# Side-chain swaps in a minibinder for a Ligilactobacillus protein

The target is the SMODS-associated and fused to various effectors domain-containing protein from Ligilactobacillus, or possibly one domain of it.

Target sequence: MERLKLGGVAGRHEIPEVVGFVLDKVEDPGNINKITADVIASLDKQDLSQGLDLYVTGLTSVTVAVIKYCFDNHIPLTCFHFDVITKTYIPQVVL

Starting minibinder: SESSLSPEERRRKARRARRFMRLAIRTLTRKKRRVRASGSRNARSYENVLDALIQLAQSLAEEEDEEELERKIPAFRAARSFGRSIMRAFDAEQ

Modelled complex:
Amino acid sequence: MERLKLGGVAGRHEIPEVVGFVLDKVEDPGNINKITADVIASLDKQDLSQGLDLYVTGLTSVTVAVIKYCFDNHIPLTCFHFDVITKTYIPQVVL
Amino acid sequence: SESSLSPEERRRKARRARRFMRLAIRTLTRKKRRVRASGSRNARSYENVLDALIQLAQSLAEEEDEEELERKIPAFRAARSFGRSIMRAFDAEQ
Repeated sequence: MERLKLGGVAGRHEIPEVVGFVLDKVEDPGNINKITADVIASLDKQDLSQGLDLYVTGLTSVTVAVIKYCFDNHIPLTCFHFDVITKTYIPQVVL
Repeated sequence: SESSLSPEERRRKARRARRFMRLAIRTLTRKKRRVRASGSRNARSYENVLDALIQLAQSLAEEEDEEELERKIPAFRAARSFGRSIMRAFDAEQ
């Protein structure tokens, strides 16, 4: 079985590699408690049995919340970062 | 602007925010070095998570706009708080 591939927040640009996004939108980027709760609620619905590939989309508070969720729940995590020079996503093994 | 802060008050807030961010990054870096120095079988896994947090914190700290910098403080606090949780988990495994 393959790892689930999700982008962080929808609505920026297409990420052909992902099957969905952790959040559809973020109304208040400074509301860390709500962002954390929304990330938990989203990831609780997902099949993360093989781990998660997160395609980072720029809101760092979402990325922190995803890393914390995966750490707390013992989920293998690789973060993919867009490299503007090569126009490819570069992996960073986190968990 | 949502605030009636004078330009001087805004600069003081930005200076405090940058000090906070530099301290948070230094703290995460010390934690990573402590994990590396431990010799633990699982040290590399904890270093990887701390590396990710350091890189995120550095990216947040690179903001030059004073207003945007202030908006990023909550994310810095979250990263710092998570760094403490990582160290508690590491210490518990020793």

All structures and binding effects described here are computed predictions, not measurements.

## 1. I86K

Each variant is made from the best design so far, the template, and compared with it. In the starting template, binder I86 on helix 3 rests against target F71. Is I86K affinity-enhancing, affinity-reducing or neutral?

Prediction: Strongly affinity-reducing. The variant has no reliable binding pose, so its contacts are unknown. A charged lysine is probably a poor replacement for a greasy side chain beside an aromatic ring.

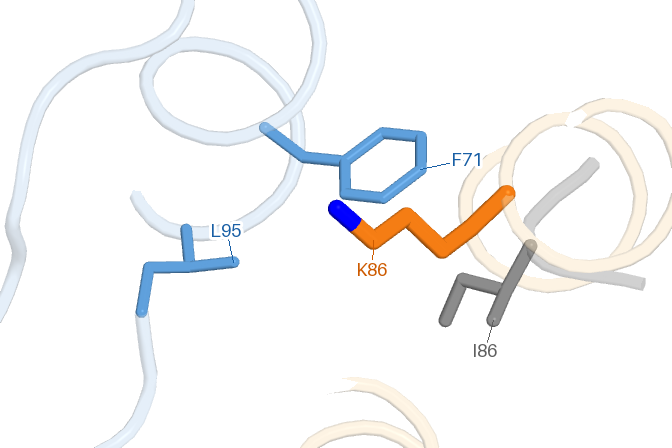
I86K overlaid on the template's pose near target F71 and L95, with the old side chain gray, the new one orange and target residues blue. These views use one predicted model apiece and draw its polar contacts as dashes; the text goes by what most predictions agree on, which may be fewer bonds.

## 2. A89F

Binder A89, a turn further along helix 3, also touches target F71. Is the A89F variant a poorer binder than the template?

Prediction: Yes, a poorer binder. No dependable pose emerges. Aromatic rings can stack favorably, but this spot may lack room for a second one.

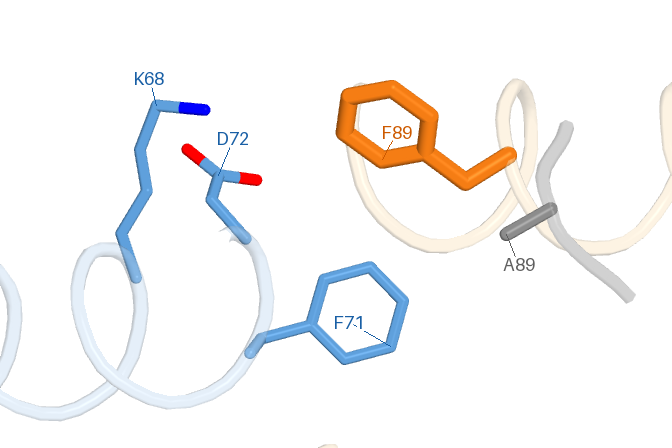
A89F beside target K68, F71 and D72.

## 3. F82Y

Binder F82 on helix 3 lies against target I67, K68 and F71. Which word fits binding after F82Y: stronger or weaker?

Prediction: Much weaker. The variant cannot be placed with confidence. Tyrosine adds only a hydroxyl, which may be costly to bury among largely nonpolar contacts.

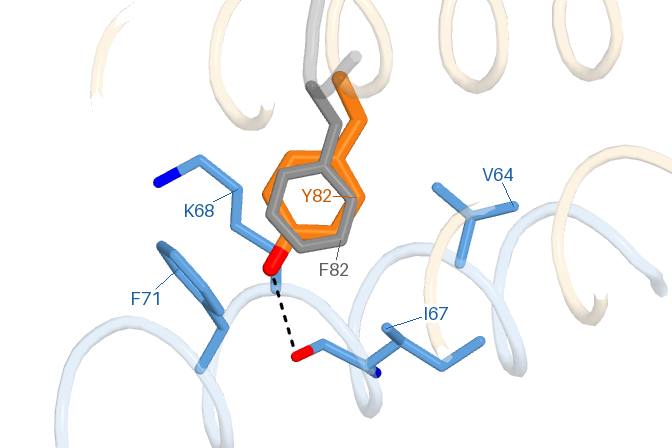
F82Y with target V64, I67, K68 and F71.

## 4. I86E

I86E puts an acid where the binder's isoleucine meets target F71. What does it do to binding?

Prediction: It weakens binding greatly. The pose is uncertain. With both charges faring badly here, the likely common cause is the loss of hydrophobic contact.

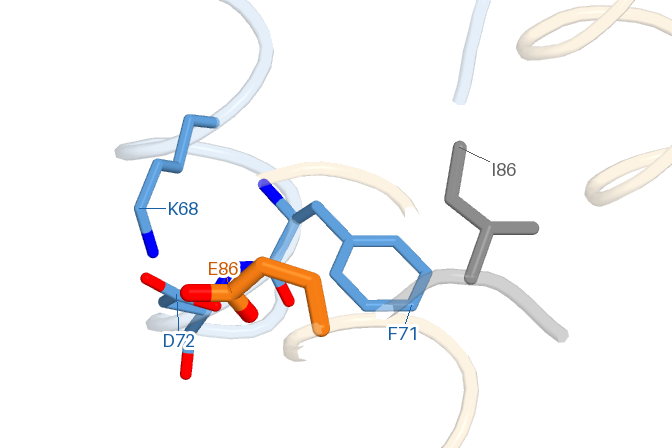
I86E overlaid on the template's pose near target K68, F71 and D72.

## 5. N48I

On binder helix 2, N48 leans on V94 in a target strand. Does N48I count as affinity-enhancing, affinity-reducing or neutral?

Prediction: Sharply affinity-reducing. There is no trustworthy pose to inspect. Isoleucine looks like a natural partner for valine, but asparagine's shape or polarity may matter more.

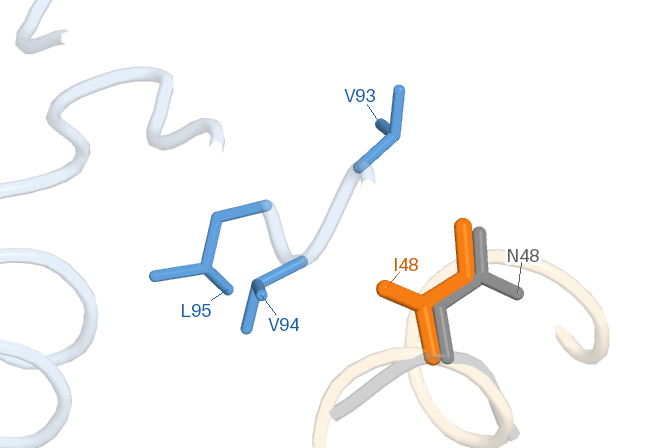
N48I overlaid on the template's pose near target V93, V94 and L95.

## 6. Y46M

Binder Y46 reaches target F71 from helix 2. Does Y46M make a poorer binder than the template?

Prediction: Yes, a far poorer one. Its placement is unresolved. Methionine is hydrophobic, but its flexible chain may be no substitute for tyrosine's flat, hydroxyl-tipped ring.

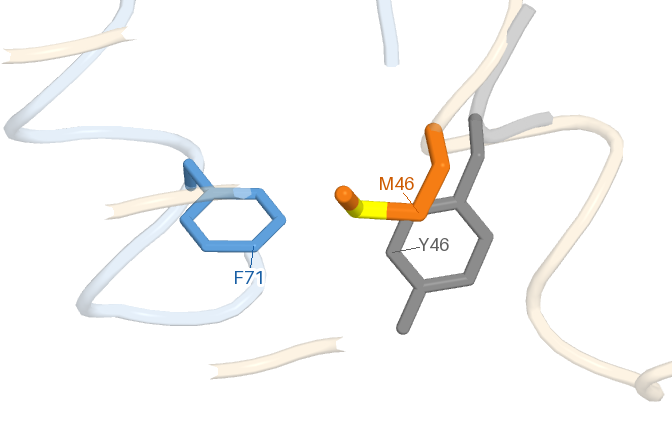
Y46M next to target F71.

## 7. A89M

A89M lengthens the small binder side chain that touches target F71. Is binding stronger or weaker?

Prediction: Much weaker. No convincing complex forms in the model. A flexible chain and a rigid ring have both lost to alanine, suggesting that space is tight.

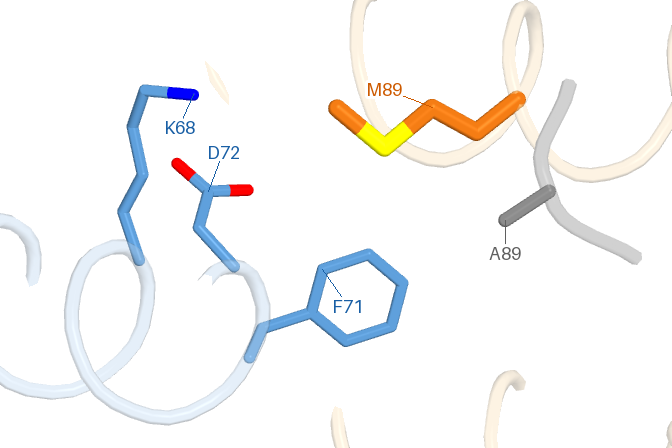
A89M beside target K68, F71 and D72.

## 8. L60F

Binder L60 on helix 2 contacts target T60. What does L60F do to binding?

Prediction: It weakens binding. The new ring's contacts cannot be established, but it may fit against the small threonine less comfortably than leucine does.

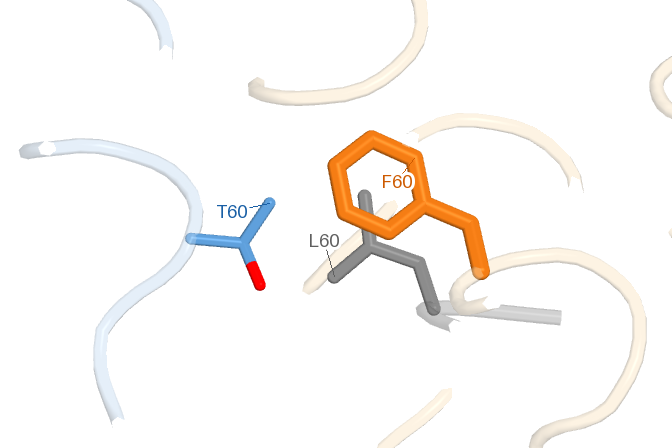
L60F next to target T60.

## 9. A52I

Binder A52 on helix 2 sits against target V94. Would you class A52I as affinity-enhancing, affinity-reducing or neutral?

Prediction: Strongly affinity-reducing. The variant lacks a settled pose. Alanine plausibly lets the helix lie close to the target strand, where a branched side chain would push them apart.

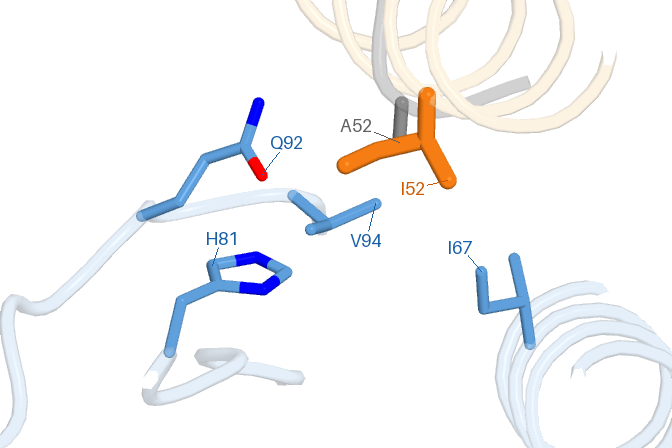
A52I among target I67, H81, Q92 and V94.

## 10. Y46F

Y46F removes the hydroxyl from the binder tyrosine that meets target F71. Is this variant a poorer binder than the template?

Prediction: Yes, poorer. The pose is again unreliable. The loss is milder than with methionine, hinting that both ring and hydroxyl contribute, though the template's contacts do not explain the hydroxyl's role.

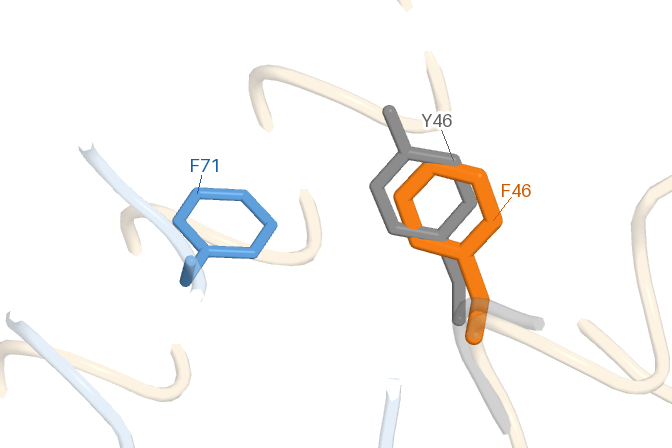
Y46F next to target F71.

## 11. Q55S

Binder Q55 on helix 2 forms a hydrogen bond with target Q92. Pick the word for binding after Q55S: stronger or weaker?

Prediction: Weaker. No clear binding arrangement appears. Serine can form hydrogen bonds too, but is probably too short to span this gap.

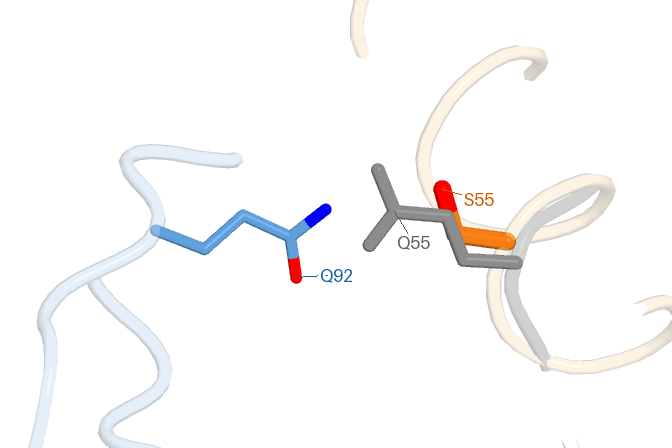
Q55S next to target Q92.

## 12. N48T

N48T puts a different polar residue where the binder's asparagine touches target V94. What happens to binding?

Prediction: Binding weakens. The new contacts are uncertain. Threonine, like isoleucine, branches close to the backbone, a shape that may sit badly at this point in the helix.

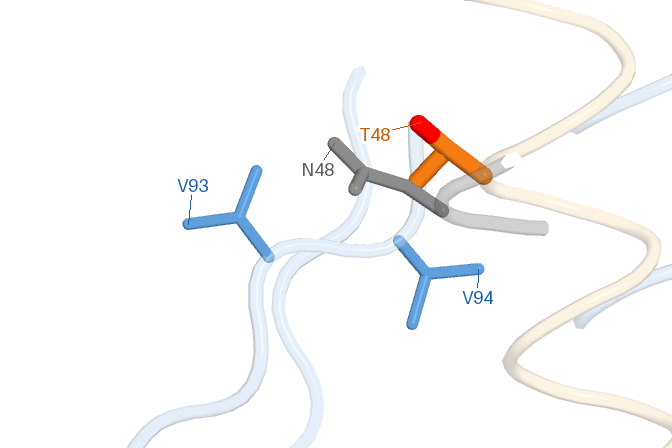
N48T beside target V93 and V94.

## 13. Y46W

Y46W enlarges the binder ring that rests on target F71. Is the swap affinity-enhancing, affinity-reducing or neutral?

Prediction: Heavily affinity-reducing. No firm pose is found. Tryptophan may be too bulky, and like methionine and phenylalanine, it lacks tyrosine's hydroxyl.

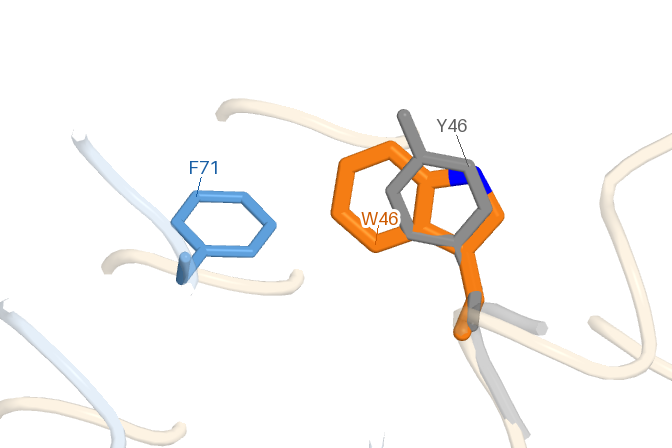
Y46W next to target F71.

## 14. A78R

Binder A78 on helix 3 only grazes target I32 and V64. Is the A78R variant a poorer binder than the template?

Prediction: Yes, far poorer. It has no credible pose. Arginine's length and positive charge probably suit these nonpolar neighbors badly. The starting design is still the template.

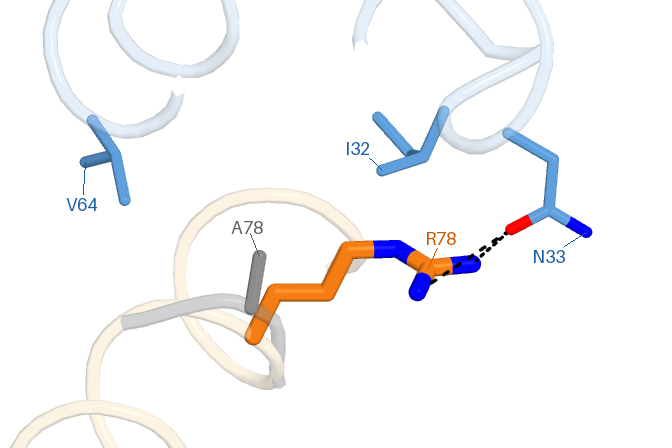
A78R near target I32, N33 and V64.

## 15. S85E

Binder S85 on helix 3 makes no lasting contact with the target. Is binding stronger or weaker with S85E?

Prediction: Much stronger. E85 forms a salt bridge with target K68. It also comes close to the negative charge of target D72, but the attraction apparently outweighs that repulsion. This variant becomes the template.

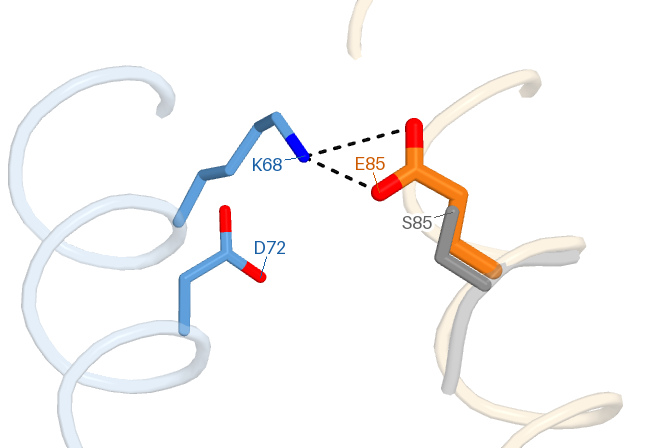
S85E beside target K68 and D72.

## 16. F82I

With E85 in place, F82I replaces the binder ring that lies against target I67, K68 and F71. What does this do to binding?

Prediction: It weakens binding greatly. The modelled pose becomes unreliable. Isoleucine is nonpolar but probably cannot cover the same surface. Together with F82Y, this suggests a close fit to phenylalanine, which stays in the template.

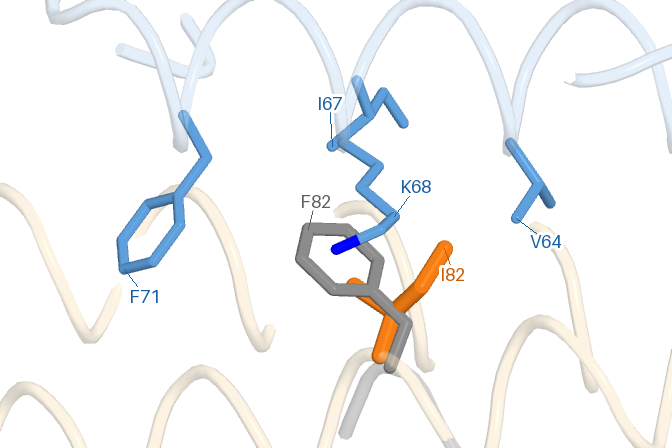
F82I with target V64, I67, K68 and F71.

## 17. A78Q

In the template carrying E85, binder A78 just brushes target I32. Is A78Q affinity-enhancing, affinity-reducing or neutral?

Prediction: Strongly affinity-enhancing. Q78 nestles against target I32, S61 and V64 and forms a hydrogen bond to the backbone of S61. Shorter than arginine and uncharged, glutamine seems to fill the available space while finding a partner for its polar tip. The swap is kept.

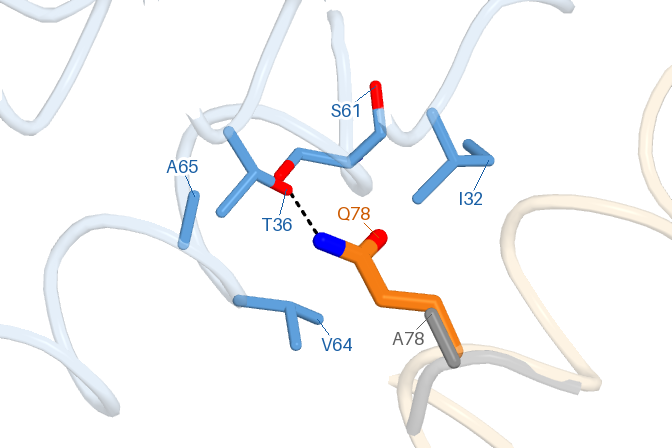
A78Q among target I32, T36, S61, V64 and A65.

## What this target wants from a binder

The best design overall carries A78Q and S85E. It has a confidently modelled interface and is predicted to bind far better than the starting design.

Final sequence: SESSLSPEERRRKARRARRFMRLAIRTLTRKKRRVRASGSRNARSYENVLDALIQLAQSLAEEEDEEELERKIPAFRQARSFGREIMRAFDAEQ

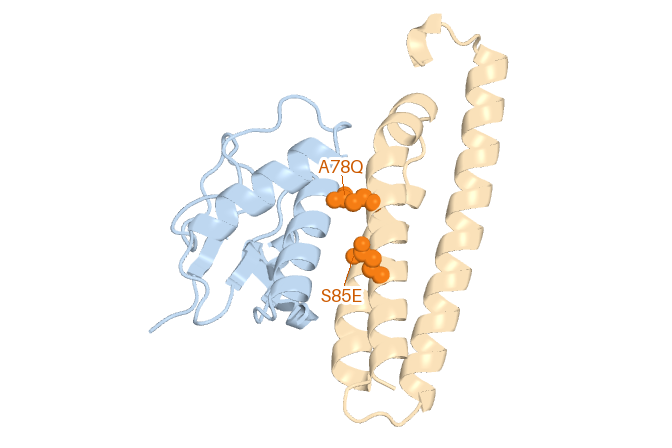
The final complex, with the target pale blue, the binder pale orange and the side chains from A78Q and S85E as orange spheres.

The predictions favor a closely fitted hydrophobic cluster around target F71, made of binder Y46, F82, I86 and a small A89. In the final design, F82 also touches target V64, I67 and K68.

Along binder helix 2, they favor keeping N48 and a small A52 against target V94, a glutamine at 55 to reach target Q92, and leucine at 60 against target T60. Binder V49, L56, P74 and A75 also make contacts, but their alternatives are untested.

Both predicted gains come from positions that start with little or no contact. Binder position 85 benefits from an acid that reaches target K68, and position 78 from a neutral amide that combines packing with a hydrogen bond to the backbone of target S61.

On the binder, the predictions argue against charge at 86, arginine at 78, extra bulk at 52, 60 or 89, branching near the backbone at 48, and a short side chain at 55. Even conservative changes to the rings at 46 and 82 are expected to weaken binding.